Mutating a minibinder against a CR-type domain protein

The binder covers a surface of strands and loops where several arginines lie beside nonpolar side chains. This surface belongs to a CR-type domain-containing protein from Chloroflexota, and the binder is a helical miniprotein of 87 residues.

Target sequence: MMMRKRCPYCRGRGIVLETEGATSVSESCPVCNRRGYNLVPGDARSCSLCGGSGRTGVAGSWKPCPDCGGIGSRW

Starting design: SLEKKFLKAMDIFEDKFEEYLEQGVEEFDVGYALADDYAEERLEIKENEDPELSDEFDDLIFNHKGEFEKMFEKALKKYKKKKLLNN

Folding the sequences together gives this model.
């Protein structure tokens, strides 16, 4: 059974913010594409590489986890 | 407690939505993300120090996103009415 699970990459926001000069610029989340959630099976397991966060790298330079594609879950 | 932090977050979101509108942030998704960042800082929810609390808080905020959107829409209507009257 597929369930809506909060997108961990954007933390459910559907967007990612960047600061360009004095302003913030929003872009669609590359994982969930503004939905704020992804469809995952109810018995999906947490991705072991990113620990469920969907992210790799450091703050300000996050990239989608290559193992789960940023979804934070595997099945 | 997480519930007490969430109740405080609701107040913070309401206040920050009004502030962000005065700054020209009229898009809910942007205001929502900005308010969430501020609330996490204000409530000392630190992903690196307590990832389980951070994850639980994120779930609560996400599960109530519809309520936050209604809150933002109410603030936006009030702001636009105020701006029209005060021009």
């Amino acid at each position: 059974m597929m369930m809506r699970k909060r997108c961990p990459y954007c933390r459910g926001r559907g967007i990612v913010l960047e600061t360009e000069g004095a302003t913030s610029v929003s872009e669609s989340c590359p994982v969930c594409n503004r939905r704020g959630y992804n469809l995952v099976p109810g018995d999906a397991r947490s991705c072991s590489l990113c620990g469920g966060s969907g992210r790799t790298g450091v703050a300000g330079s996050w990239k989608p986890c290559p193992d789960c594609g940023g979804i934070g879950s595997r099945w | 407690s997480l519930e007490k932090k969430f109740l405080k977050a609701m107040d913070i979101f309401e206040d920050k939505f009004e502030e962000y509108l005065e700054q020209g942030v009229e898009e809910f998704d942007v205001g929502y993300a900005l308010a969430d960042d501020y609330a996490e800082e204000r409530l000392e929810i630190k992903e690196n120090e307590d990832p389980e609390l951070s994850d639980e808080f994120d779930d609560l905020i996400f599960n109530h996103k519809g309520e936050f959107e209604k809150m933002f829409e109410k603030a936006l209507k009030k702001y636009k009415k105020k701006k029209l009257l005060n021009n």

All structures and binding effects here come from computation rather than measurement. Each trial mutates the binder and compares the result with the best design so far, which is replaced only when a variant improves on it.

1. Y38K replaces a helix 2 tyrosine that has no steady contact with the target. Predicted engagement of the target wanes sharply, and no reliable pose emerges. The tyrosine may support the binder's own fold, or added positive charge may suit the arginine-rich surface poorly.

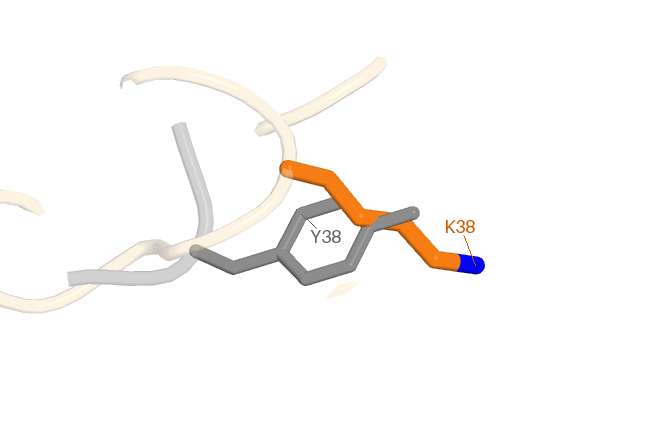
Y38K overlaid on the earlier pose, with the old side chain gray and the new one orange; target residues, blue in these close-ups, are too distant to appear. The close-ups each come from a single predicted structure, whose polar contacts are dashed; the text counts only contacts that most of the models share.

2. D29M changes a helix 2 aspartate that rests against target I15 and forms a salt bridge with target R34. Engineered into the starting design, the mutation greatly loosens predicted binding. The complex cannot be modelled with confidence, perhaps because flexible methionine offers too little in exchange for the charge pair.

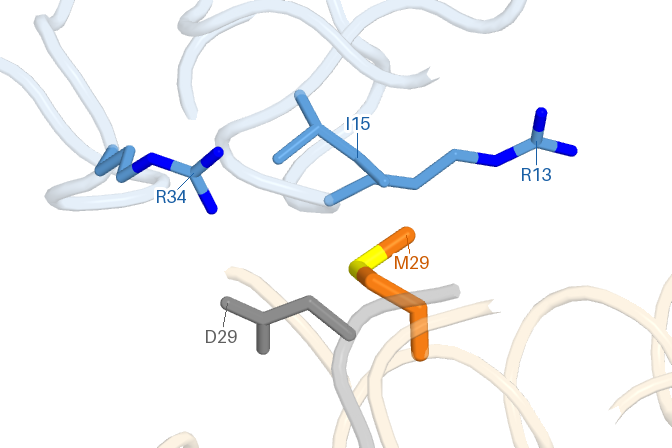
D29M overlaid on the earlier pose, with target R13, I15 and R34.

3. E19Y alters a helix 1 residue without steady target contact, while D29L replaces the aspartate beside target I15 and R34. Introducing both raises predicted affinity, and this becomes the best design so far. Y19 makes no steady contact, but L29 lies against I15 and R34. Binder V30 and A33 now also reach I15, and binder E27 pairs with R34, although hydrogen bonds involving the backbone of target R6 and R13 disappear. Leucine plausibly completes a nonpolar cluster while E27 takes over the salt bridge, but neither mutation is tested alone.

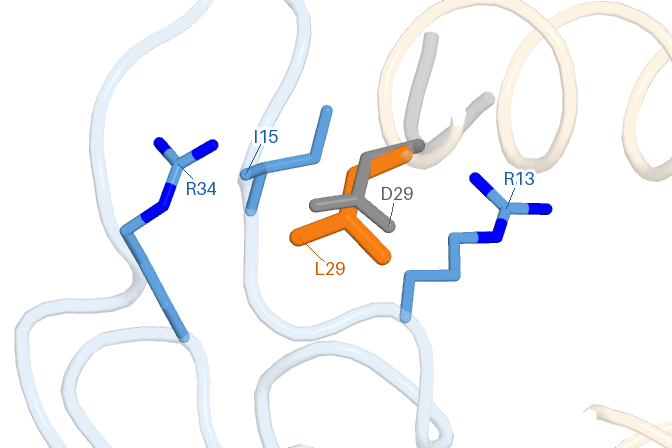
D29L with target R13, I15 and R34.

4. Y32Q and A33V change neighbors in helix 2, where Y32 leans on target R13 and A33 nestles among R13, I15 and L17. Incorporating them is expected to reduce affinity severely. No dependable pose results. Branched valine may crowd the alanine's space, or glutamine may miss the ring's broad contact.

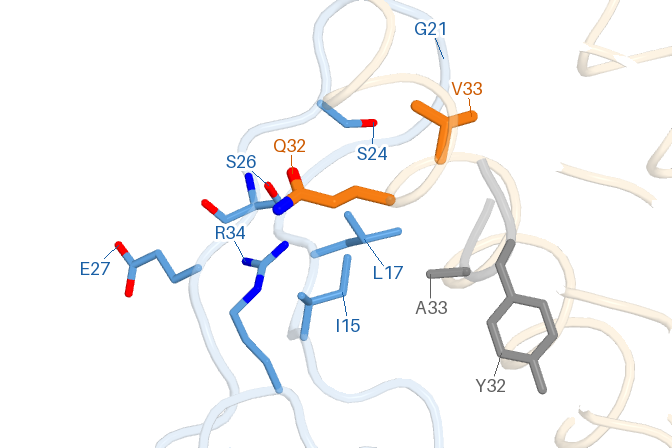
Y32Q and A33V overlaid on the earlier pose, near target I15, L17, S26 and R34.

5. V30G and L34R replace the helix 2 residues that cover target I15 and L17, respectively. Modelled engagement falls steeply, leaving the binder's placement uncertain. Either could be responsible: glycine removes a side chain and tends to destabilize helices, while arginine brings charge to a nonpolar contact.

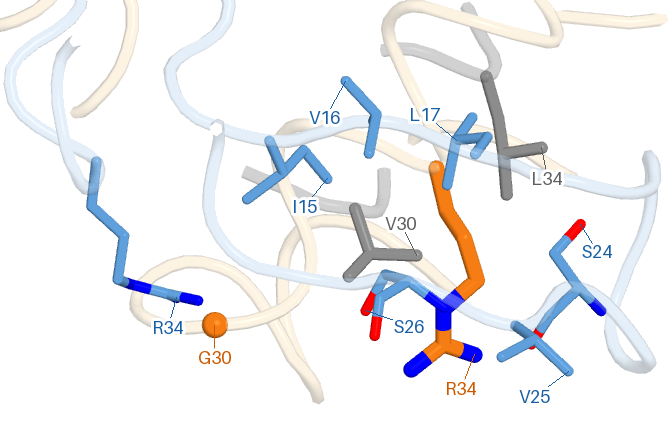
V30G and L34R overlaid on the earlier pose, near target I15, L17, S26 and R34.

6. E27D shortens the loop glutamate paired with target R34, and L34V shortens the leucine on target L17. Engineered into the best design so far, the pair loosens predicted binding. V34 still meets L17, but D27 only grazes R34. Aspartate seems too short for the salt bridge, though the smaller valine may share the blame.

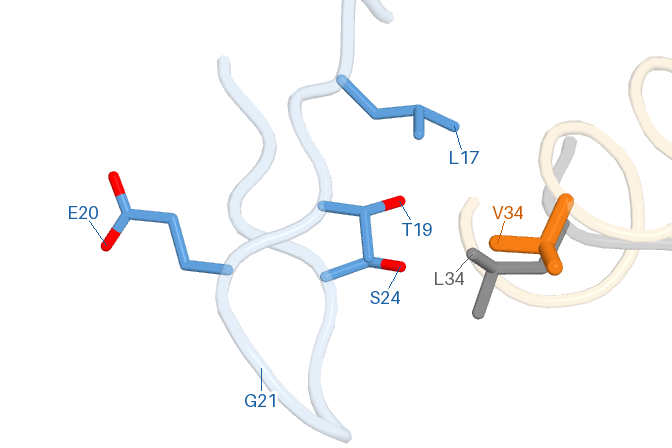
L34V with target L17, T19, E20 and S24.

7. V30T swaps a methyl group for a hydroxyl on the valine touching target I15. Introducing it lowers predicted affinity markedly, and no trustworthy pose is found. The two side chains have similar shapes, so polarity beside I15 may be the cost in this particular design.

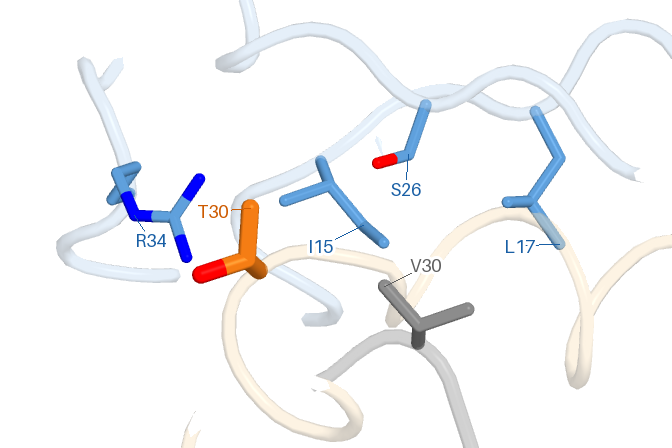
V30T overlaid on the earlier pose, with target I15, L17, S26 and R34.

8. L29D restores aspartate where leucine meets target I15 and R34, and S54A changes a helix 3 serine with no steady contact. Incorporating both is predicted to reduce affinity greatly. The binder has no well-defined placement, which fits a role for L29. However, the starting design manages a pose with aspartate, so S54A or the surrounding sequence may matter too.

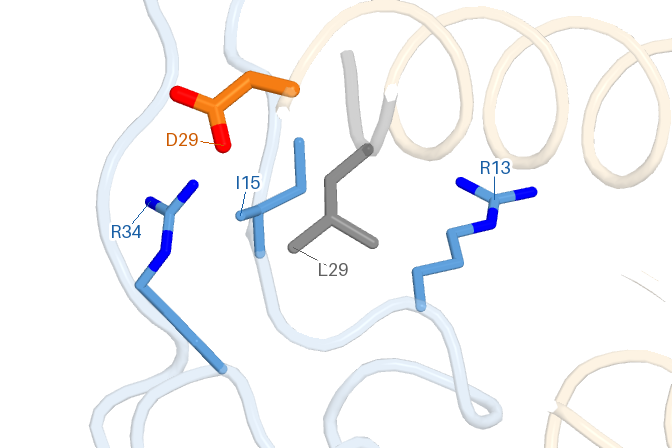
L29D overlaid on the earlier pose, with target R13, I15 and R34.

9. L29W enlarges the residue against target I15 and R34, while L34A trims the one against target L17. Computed engagement wanes drastically, with no credible pose. Tryptophan may be too bulky for its site, and alanine may leave L17 exposed.

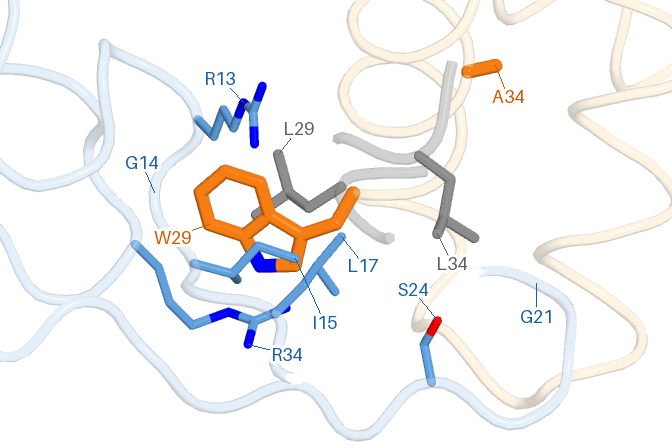
L29W and L34A overlaid on the earlier pose, near target R13, I15, L17 and R34.

10. D36S replaces a helix 2 aspartate that lies against target R13 and forms a salt bridge with it. On its own, the mutation tightens predicted binding, and it is carried forward in the new best design so far. S36 only brushes R13, which pairs with binder D37 and E40. The lost contact does not explain the gain, but serine may relieve crowding of negative charges on this helix.

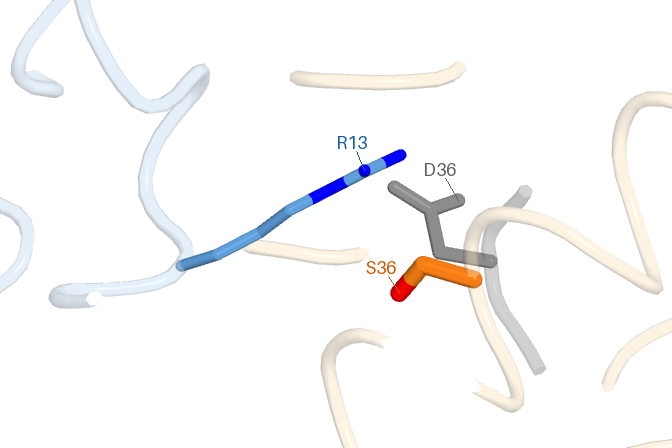
D36S with target R13.

11. D55N neutralizes a helix 3 aspartate paired with target R6. Introducing it leaves predicted affinity about the same, and it is not kept. N55 forms a hydrogen bond to R6 instead. Binder D58 and D59 also pair with that arginine, which probably makes this one charge dispensable.

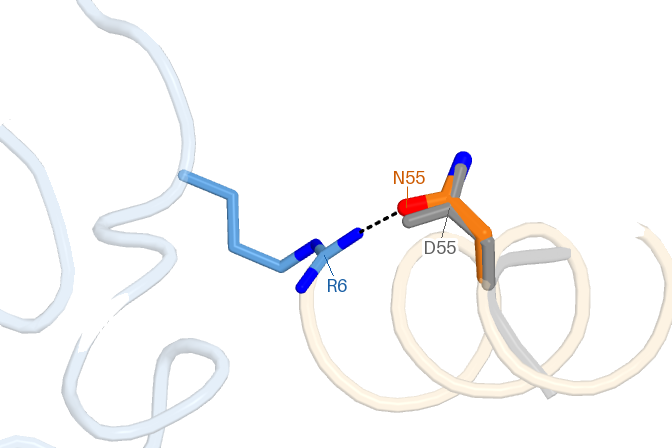
D55N with target R6.

12. E22D shortens a helix 1 glutamate that has no steady target contact. Incorporating it is expected to reduce affinity sharply, and no reliable pose remains. The contacts offer no explanation, although aspartate is generally less comfortable in a helix than glutamate.

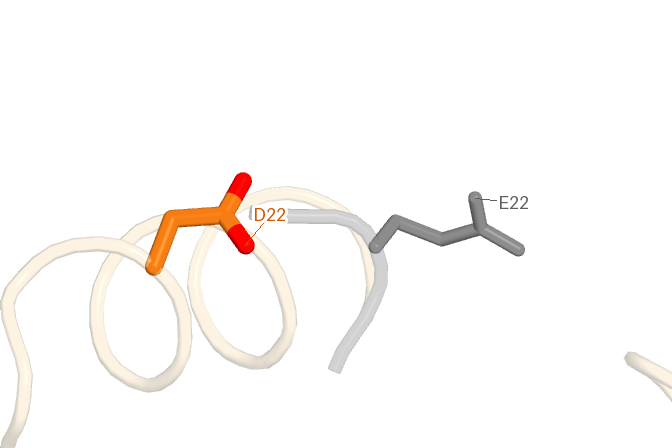
E22D overlaid on the earlier pose, with no target residue near enough to draw.

13. L34W enlarges the leucine on target L17, and S54D adds charge at a serine that just skims target R11. Predicted engagement drops heavily, with the binding arrangement unresolved. Tryptophan may not fit beside L17, or another acid may strain an already acidic stretch of helix 3.

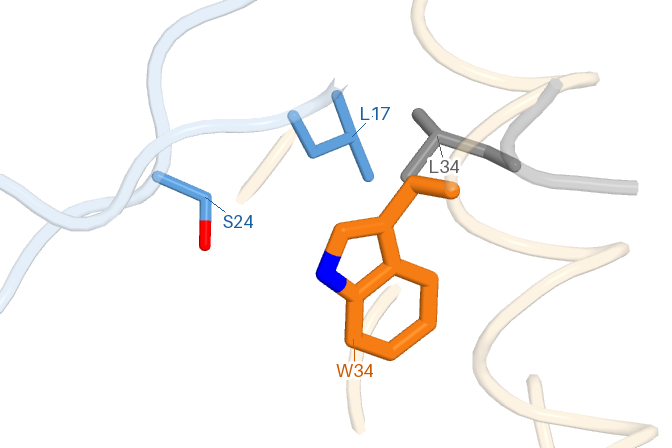
L34W with target L17 and S24.

14. E14R in helix 1 and Y38K in helix 2 replace residues without steady target contacts. Together they greatly loosen modelled binding. Neither new side chain engages the target, yet the interface shifts. Binder E26 replaces E27 at target R34, binder V30 reaches target S26, and target R13 gains binder D58 while losing Y32 and A33. Added positive charge may be unfavorable, and Y38K is already costly alone in trial 1.

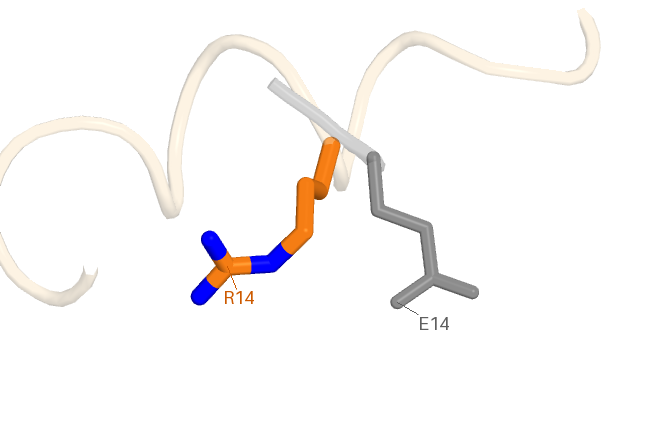
E14R with the old binder overlaid on the new pose and no target residue near enough to draw.

15. E47L changes a loop glutamate that lightly touches target R55, and D58E lengthens a helix 3 aspartate that lies against and pairs with target R6 and R11. Introducing both lowers predicted affinity substantially. L47 has no steady contact, E58 keeps both salt bridges, and binder D37 gains one with R11. These modest changes do not account for so large a loss.

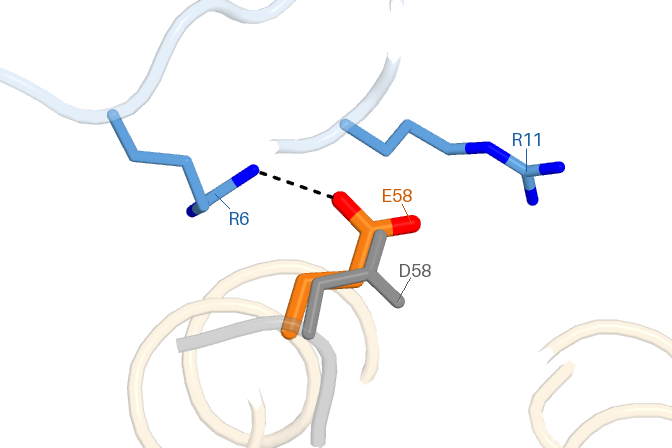
D58E with target R6 and R11.

16. Y32E puts an acid in place of the ring resting on target R13. Incorporating it is predicted to reduce affinity severely, and the pose becomes uncertain. Opposite charge evidently does not suffice. As with glutamine in trial 4, the missing feature may be a flat aromatic face against the arginine.

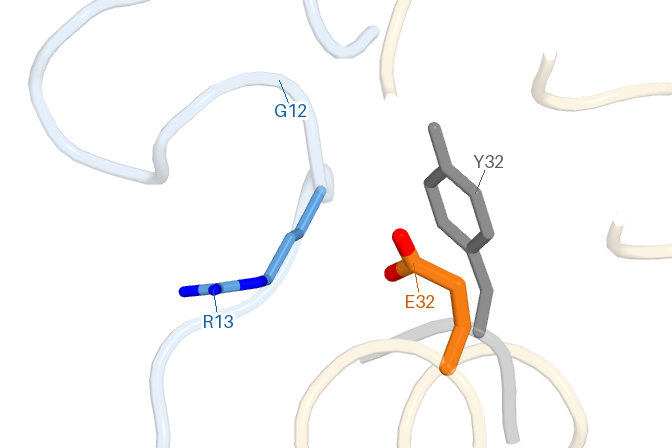
Y32E with target G12 and R13.

17. V30T and D55N revisit the valine on target I15 and the aspartate paired with target R6, now in a binder carrying S36. Predicted engagement persists essentially unchanged, and the pair is not adopted. T30 touches and hydrogen-bonds to target S26, while N55 hydrogen-bonds to R6. Threonine's hydroxyl finds a partner here, so its cost in trial 7 appears to depend on context.

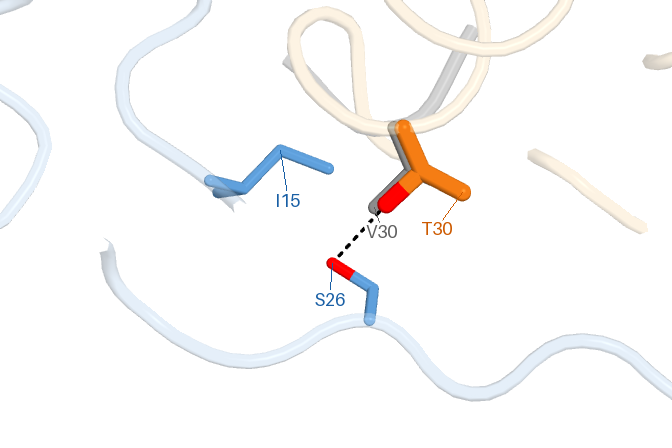
V30T with target I15 and S26.

18. H64N replaces a helix 3 histidine without steady target contact. Engineered into the best design so far, it roughly preserves predicted binding and is not retained. N64 also stays clear of the target, probably explaining the indifference.

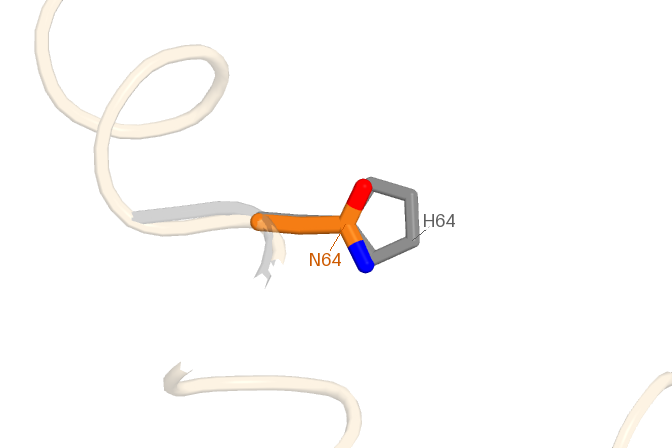
H64N, with no target residue near enough to draw.

The overall best design comes from trial 10 and carries E19Y, D29L and D36S. Its interface is modelled with confidence, and its predicted binding is far better than that of the starting design.

Final design: SLEKKFLKAMDIFEDKFEYYLEQGVEEFLVGYALASDYAEERLEIKENEDPELSDEFDDLIFNHKGEFEKMFEKALKKYKKKKLLNN

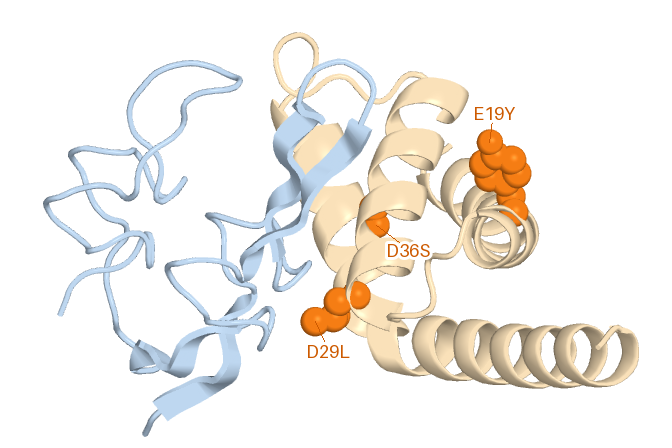
The final complex, with the target pale blue, the binder pale orange and the mutated side chains as orange spheres.

The predictions favor a closely fitted nonpolar patch on helix 2, with binder L29, V30 and A33 on target I15, and A33 and L34 on target L17. Leucine suits positions 29 and 34 and alanine suits 33, while position 30 accepts threonine in only one context. An aromatic ring is preferred at 32, against target R13. Binder F62 lays another ring against target R6, G12, G36 and Y37, though it is never varied.

Around this patch, the models favor acids that reach the target's arginines: binder E27 for R34, D37 and E40 for R13, E40 and D58 for R11, and D55, D58 and D59 for R6. Not every salt bridge is needed, since serine is preferred at 36 and asparagine is tolerated at 55. The predictions argue against removing the ring at 32 and, mostly from paired mutations, against resizing the nonpolar patch or adding positive charge. They also favor keeping binder E22 and Y38, which matter despite having no steady contact with the target.